Interviewer: The target is a peptidase from an Actinomycetes bacterium.

Target sequence: MTLKISAEHVEAIFAQSVAEYPDECCGVILGPEGSDFAQVLKPMVNSAHSPTFYEFDSKDLLSLYRELDDNSQEIVVVYHSHTETEAYPSRTDIAYASEPNAHYVLVSTRKEIAPEREFRSYRIIDGAVTEEPVEIIAAIGE

Starting minibinder sequence: GFKIIRNPGATSEEVRRYYSKMTLEELYLAFKMTLNEKMAARTKRRKKAYLRSAIIINELIDALEAALAQ

Computed backbone of the complex, before any changes:
């Protein structure tokens, strides 16, 4: 599988991760049901308020699921940031990855990062993690 | 222990009756667990049933919080 994601969304995710540092940021990207196309970025509040763990607020998550049903959409991407470690899912991230059809995106704001930024995408199916390529597509019609 | 409804055949009335006996703290735990099960469910029927339960739990939470605020 390859994640196709707009450059605009990639930049928005990094901006969110920097703005919420030292806490982990999180959110989702929505798309049409049965689609692998990430269309609508929805930043979410990390209710854990933690630099090492993220959790969606239950009321926000219910609201999201109602929106998905109303608009025939699904979660295409689940993303969060790491603050001090590489962009790879922790043991806890894997245990909490309950959307098997979603692309799990991680970024990292670690201060000792090599020159290029860490933006990674994973499939997490029954506890098995597989990294996938990321294809950045144009966000605007030029 | 603490349990959530996992039977997709439970009616809205049965779901509400079961959860209405819980404290606010228990309702928040049930809410979180129910949404996690909705995410993990493999069939549309189960996903829909968990979503219905989550809606009812949230209504009960809102009612209790409103009553406490008065």

All structures and binding outcomes here are computed predictions, not measurements.

The first candidate is N36R, in the binder's second helix. What happens?

Designer: Predicted binding is essentially unchanged. N36 has no consistent contact with the target, whereas the longer arginine reaches target Y96, and binder M39 gains a contact with target S98. These additions bring no clear benefit, so the starting design remains the running best.

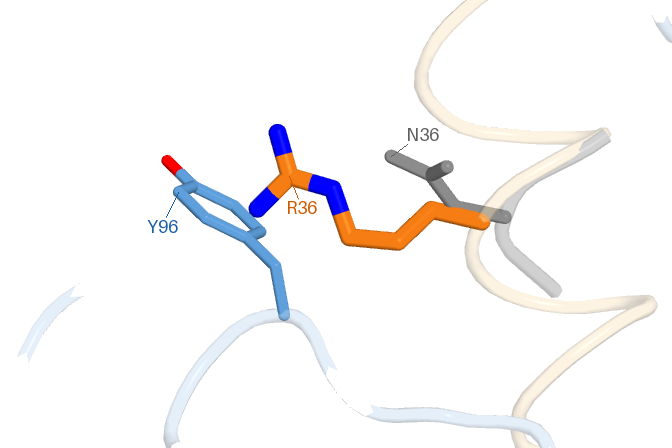
Binder edit N36R near target Y96, with the old side chain in gray, the new one in orange and the target in blue. These views use one predicted model apiece and draw its polar contacts as dashes; only those that persist from model to model count as bonds in the text.

Interviewer: What about F31K, in the same helix?

Designer: It is predicted to impair binding severely. F31 rests against target S58, K59 and L62, and with lysine there the binder can no longer be placed reliably. Losing the ring's broad nonpolar surface probably matters, and a positive charge near target K59 may add to the cost.

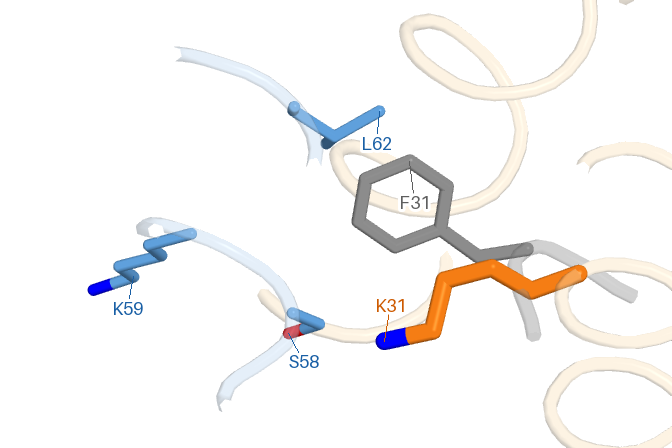
Binder edit F31K with target S58, K59 and L62.

Interviewer: How does I55V, in the binder's third helix, fare?

Designer: The modelled interaction stays about the same. Isoleucine only grazes target L62 and R66, and valine, one carbon smaller but still branched and nonpolar, does likewise. That extra carbon seems to contribute little. The edit is not kept.

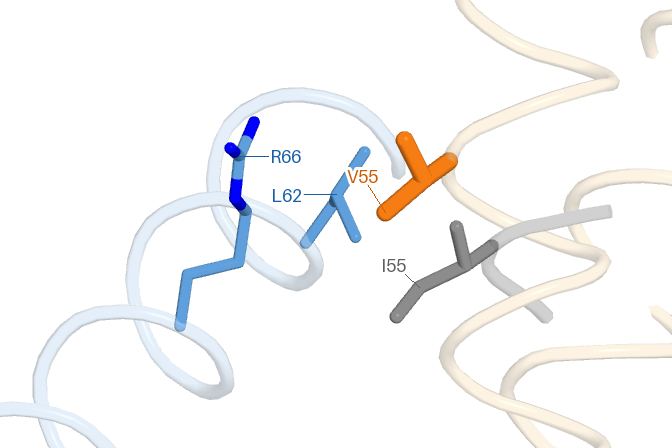
Binder edit I55V beside target L62 and R66.

Interviewer: And glutamine in place of the phenylalanine, F31Q?

Designer: That is expected to hurt. Where the ring lies against target S58, K59 and L62, glutamine just brushes S58 and L62. Binder Y28 also loses its contact with target K59, although binder M39 picks up target S98. Since glutamine is neutral, the loss suggests that the ring's packing matters apart from any question of charge.

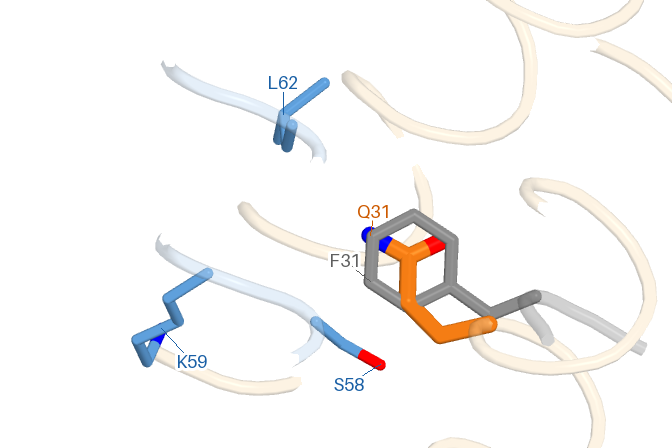
Binder edit F31Q with target S58, K59 and L62.

Interviewer: What does I61Q do in the third helix?

Designer: Predicted binding is greatly reduced. Binder I61 makes only a glancing contact with target K59, yet the glutamine candidate has no dependable bound arrangement. That contact doesn't explain so large a loss. The isoleucine may help hold the binder's own helices together.

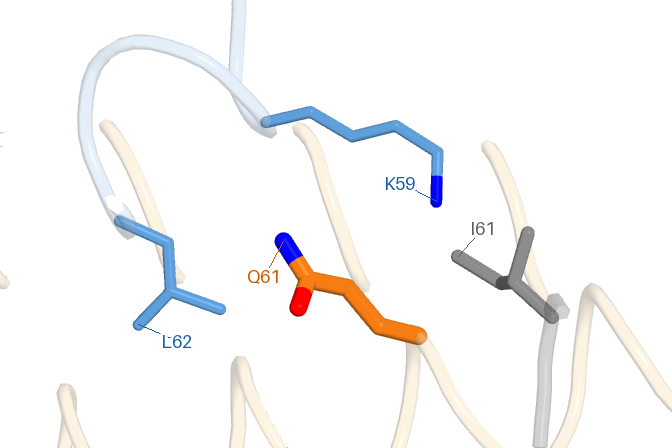
Binder edit I61Q, laid onto the earlier design's pose, with target K59 and L62.

Interviewer: F31V swaps one nonpolar side chain for another. What follows?

Designer: The modelled interaction gets much weaker. The ring's fit against target S58, K59 and L62 gives way to an uncertain placement of the whole binder. Nonpolar character alone appears insufficient: valine is probably too short to cover this patch, and its branching next to the backbone is less suited to a helix.

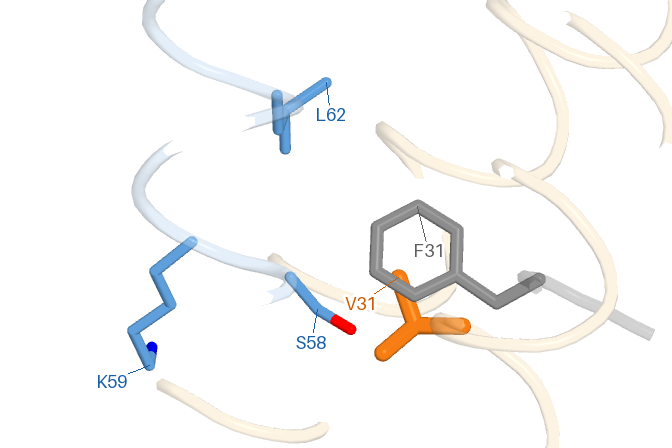
Binder edit F31V with target S58, K59 and L62.

Interviewer: And L35V, one helical turn along?

Designer: It is expected to hurt badly. L35 sits against target S58, L61 and Y65, while valine leaves the prediction without a trustworthy complex. Leucine's extra reach may be needed to meet this largely nonpolar surface. Unlike binder position 55, this one does not tolerate shrinking to valine.

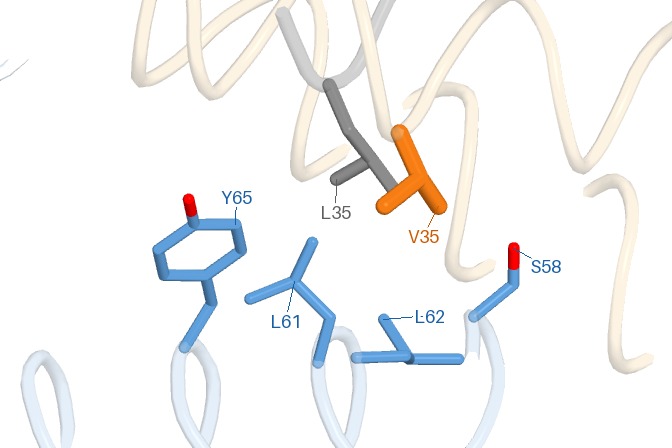
Binder edit L35V among target S58, L61, L62 and Y65.

Interviewer: Back in the third helix, what comes of I55P?

Designer: Predicted binding is sharply reduced. The isoleucine touches target L62 and R66 only lightly, but with proline it is unclear where the binder sits. Since valine is tolerated, the likely cause is the backbone: proline lacks the amide hydrogen needed for helical hydrogen bonding and can kink a helix.

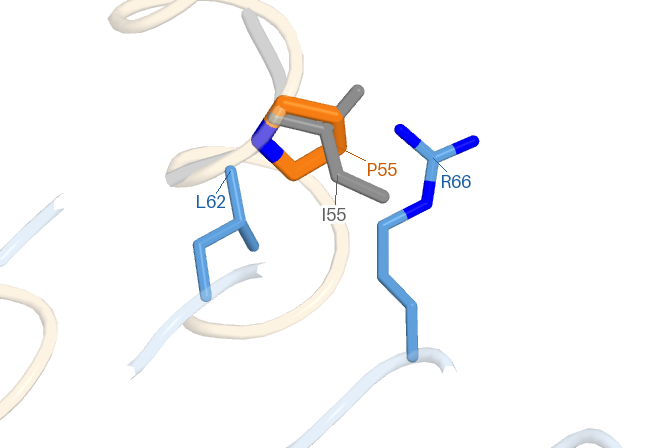
Binder edit I55P, laid onto the earlier design's pose, with target L62 and R66.

Interviewer: How about K32N, in the second helix?

Designer: It is predicted to impair binding. K32 forms a salt bridge with E55 in a target loop. The shorter, neutral asparagine loses that pairing and merely skims target S58, while binder L35 loses contact with target L61. Lysine's charge and length plausibly help keep the neighbouring packing in place.

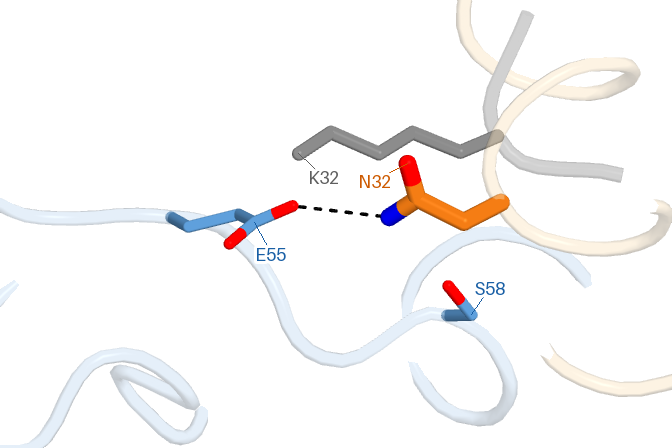
Binder edit K32N with target E55 and S58.

Interviewer: What is the result for L51R, in the third helix?

Designer: The modelled interaction gets far weaker. L51 lies at the fringe of target L62, Y65 and D69, and the arginine candidate cannot be positioned with any certainty. Arginine could in principle pair with D69, but a long, charged side chain may fit poorly beside L62 and Y65. The light contacts alone don't settle the cause.

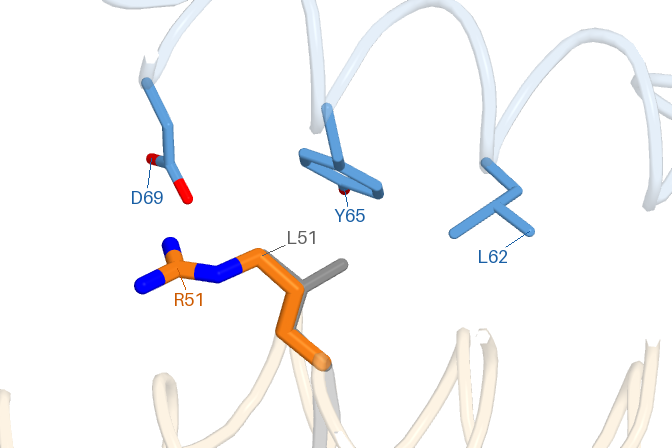
Binder edit L51R, laid onto the earlier design's pose, with target L62, Y65 and D69.

Interviewer: And E65P, near the binder's C-terminus?

Designer: That edit is expected to hurt. Neither glutamate nor proline keeps in contact with the target, but the interface shifts. Binder L35 gains target L62 and binder I55 settles against target R66, while binder Y28 loses target K59. The effect looks indirect, perhaps through proline distorting the third helix.

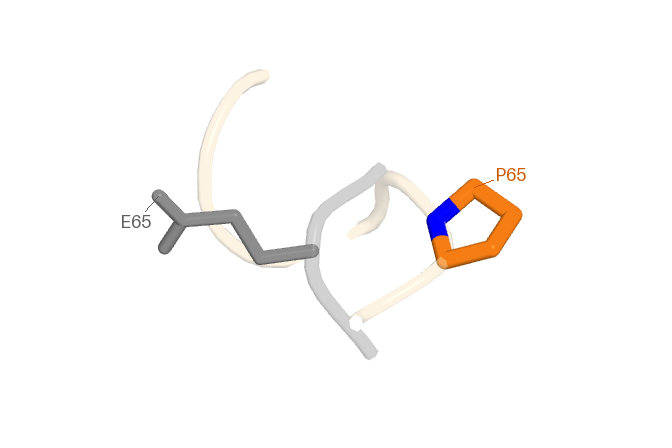
Binder edit E65P, with the old binder laid onto the new pose and no target residue close enough to draw.

Interviewer: What happens with F31S?

Designer: Predicted binding is heavily reduced. Small, polar serine replaces the ring that covers target S58, K59 and L62, and no reliable complex emerges. Presumably it leaves that surface unfilled. The starting design is still the running best.

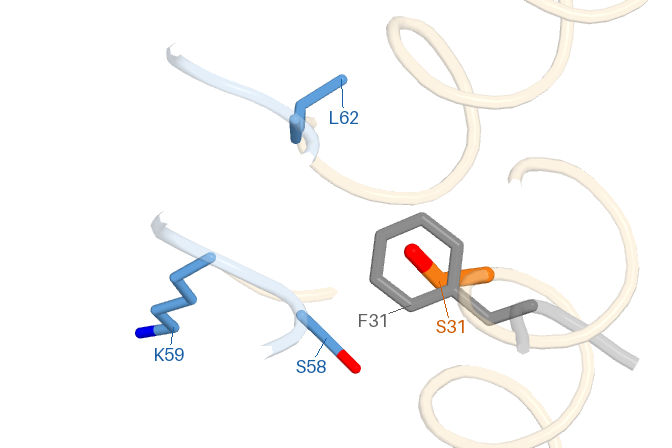
Binder edit F31S with target S58, K59 and L62.

Interviewer: How does K38L, in the second helix, compare?

Designer: It is predicted to improve binding, and this candidate becomes the running best. Both side chains lean on target Y65, but leucine offers the aromatic ring a nonpolar surface without a charge, which may suit it better. Elsewhere, binder K44 and K47 gain salt bridges with target E33 and E99, respectively. Binder L35 trades target Y65 for L62, and binder Y28 loses target K59. The benefit may therefore come partly from a resettling of the wider interface.

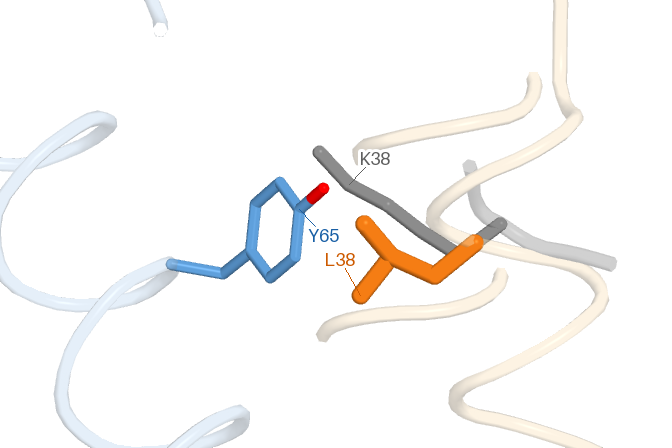
Binder edit K38L beside target Y65.

Interviewer: With K38L carried forward, what does L35Q do?

Designer: The modelled interaction gets much weaker. L35 now nestles against target S58, L61 and L62. Glutamine still meets L61 and L62 and forms hydrogen bonds to the backbone of S58 and L62, while binder M39 gains target L61. The contacts look richer, but burying an amide means stripping away its water, and the new bonds may not repay that cost. Together with L35V, this suggests a need for both reach and nonpolar character.

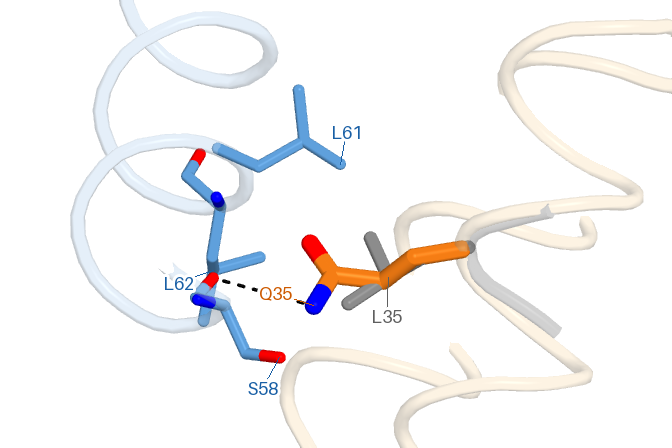
Binder edit L35Q with target S58, L61 and L62.

Interviewer: And K48Q, in the third helix?

Designer: Predicted binding is about the same. The salt bridge from K48 to target D69 becomes a hydrogen bond from glutamine to the same residue. A neutral polar partner seems to serve D69 as well as a charged one. The running best keeps its lysine.

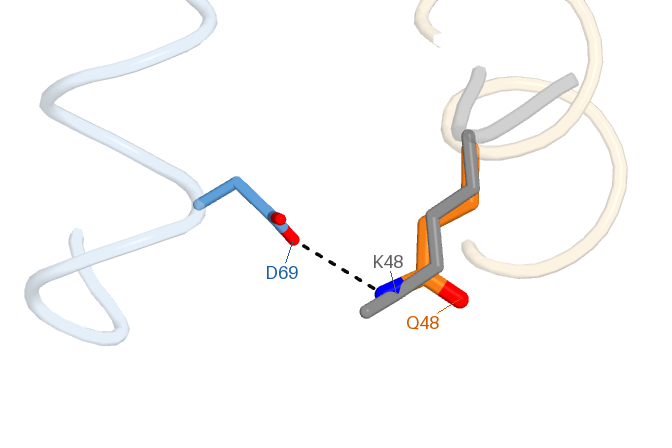
Binder edit K48Q beside target D69.

Interviewer: What about the acidic substitution F31E?

Designer: It is expected to hurt a great deal. The ring's packing against target S58, K59 and L62 dwindles to faint contact with S58 and L62. Target K59 also loses its hydrogen bond from binder N58 and its salt bridge with binder D62, and binder loop residue R42 loses its salt bridge with target D126. Even a charge complementary to K59 apparently cannot stand in for the ring.

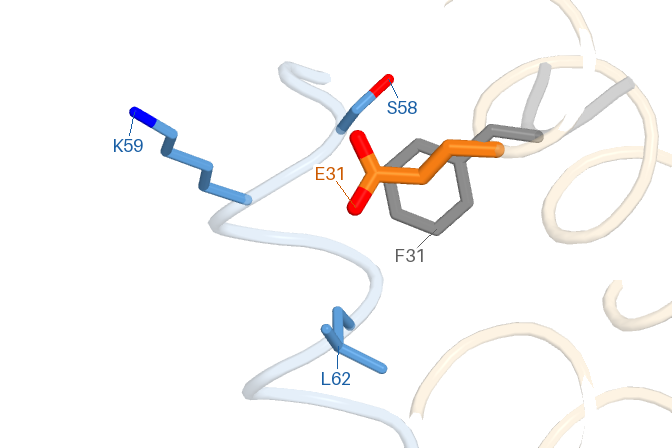
Binder edit F31E with target S58, K59 and L62.

Interviewer: How does N36R fare on the design that carries K38L?

Designer: Here it is expected to help, and it joins the running best. Where asparagine has no lasting target contact, arginine donates a hydrogen bond to the backbone of target A95, and binder M39 gains contact with target L61. On the starting design, the same arginine lies against target Y96 with no clear benefit. K38L may shift the binder enough to bring the A95 carbonyl within reach, which shows why a neutral edit can be worth revisiting once a neighbour changes.

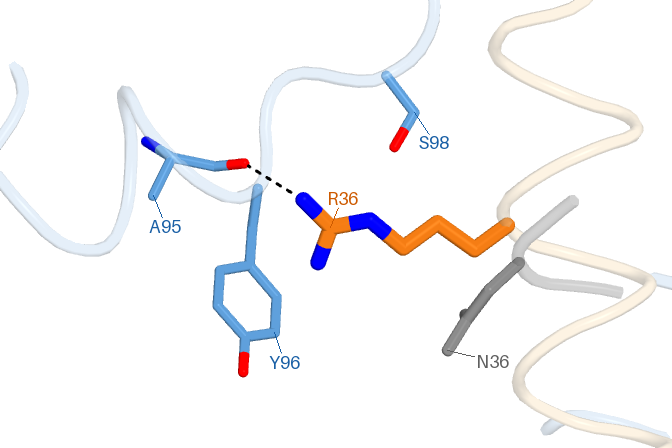
Binder edit N36R with target A95, Y96 and S98.

Interviewer: Which design is best overall?

Designer: The one carrying K38L and N36R. Its predicted binding is greatly improved over the start, and its interface is modelled with confidence.

Final sequence: GFKIIRNPGATSEEVRRYYSKMTLEELYLAFKMTLRELMAARTKRRKKAYLRSAIIINELIDALEAALAQ

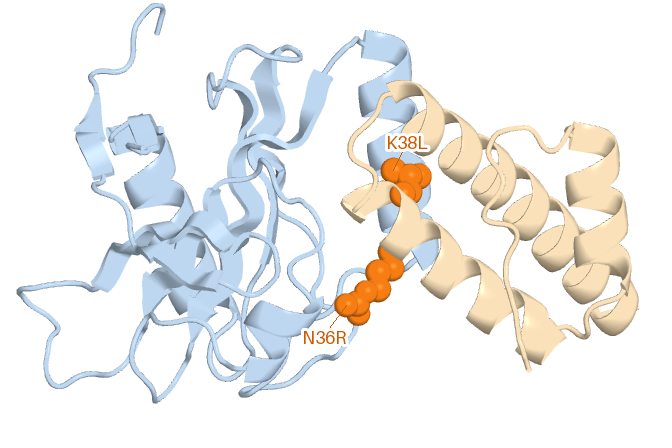
The whole final complex, with the target in pale blue, the binder in pale orange and the side chains changed by N36R and K38L as orange spheres.

Interviewer: So what does this target want from a binder?

Designer: The predictions favor a nonpolar face set against the target helix bearing S58, K59, L61, L62 and Y65. On the binder, that means phenylalanine at 31, where every replacement tried fares worse, and leucine at 35 and 38. Binder M39 extends this face to target S98 and E99. From the third helix, L51 lies against target Y65, R66 and D69, and I55 against target R66, with valine tolerated at 55 in the starting design.

Around that core, they favor matched polar partners. Binder K32 pairs with target E55, binder R36 reaches the target A95 backbone when L38 is present, and binder N58 and D62 hold target K59. Binder R42, K44, K47 and K48 meet target D126, E33, E99 and D69, respectively. Among the salt bridges, only those from binder positions 32 and 48 are probed directly: lysine is preferred to asparagine at 32, while glutamine does about as well at 48.

The predictions disfavor small, polar or charged replacements at binder position 31, a shorter or polar side chain at 35, arginine at 51, glutamine at 61 and proline in the third helix, even where the original residue makes little or no contact with the target.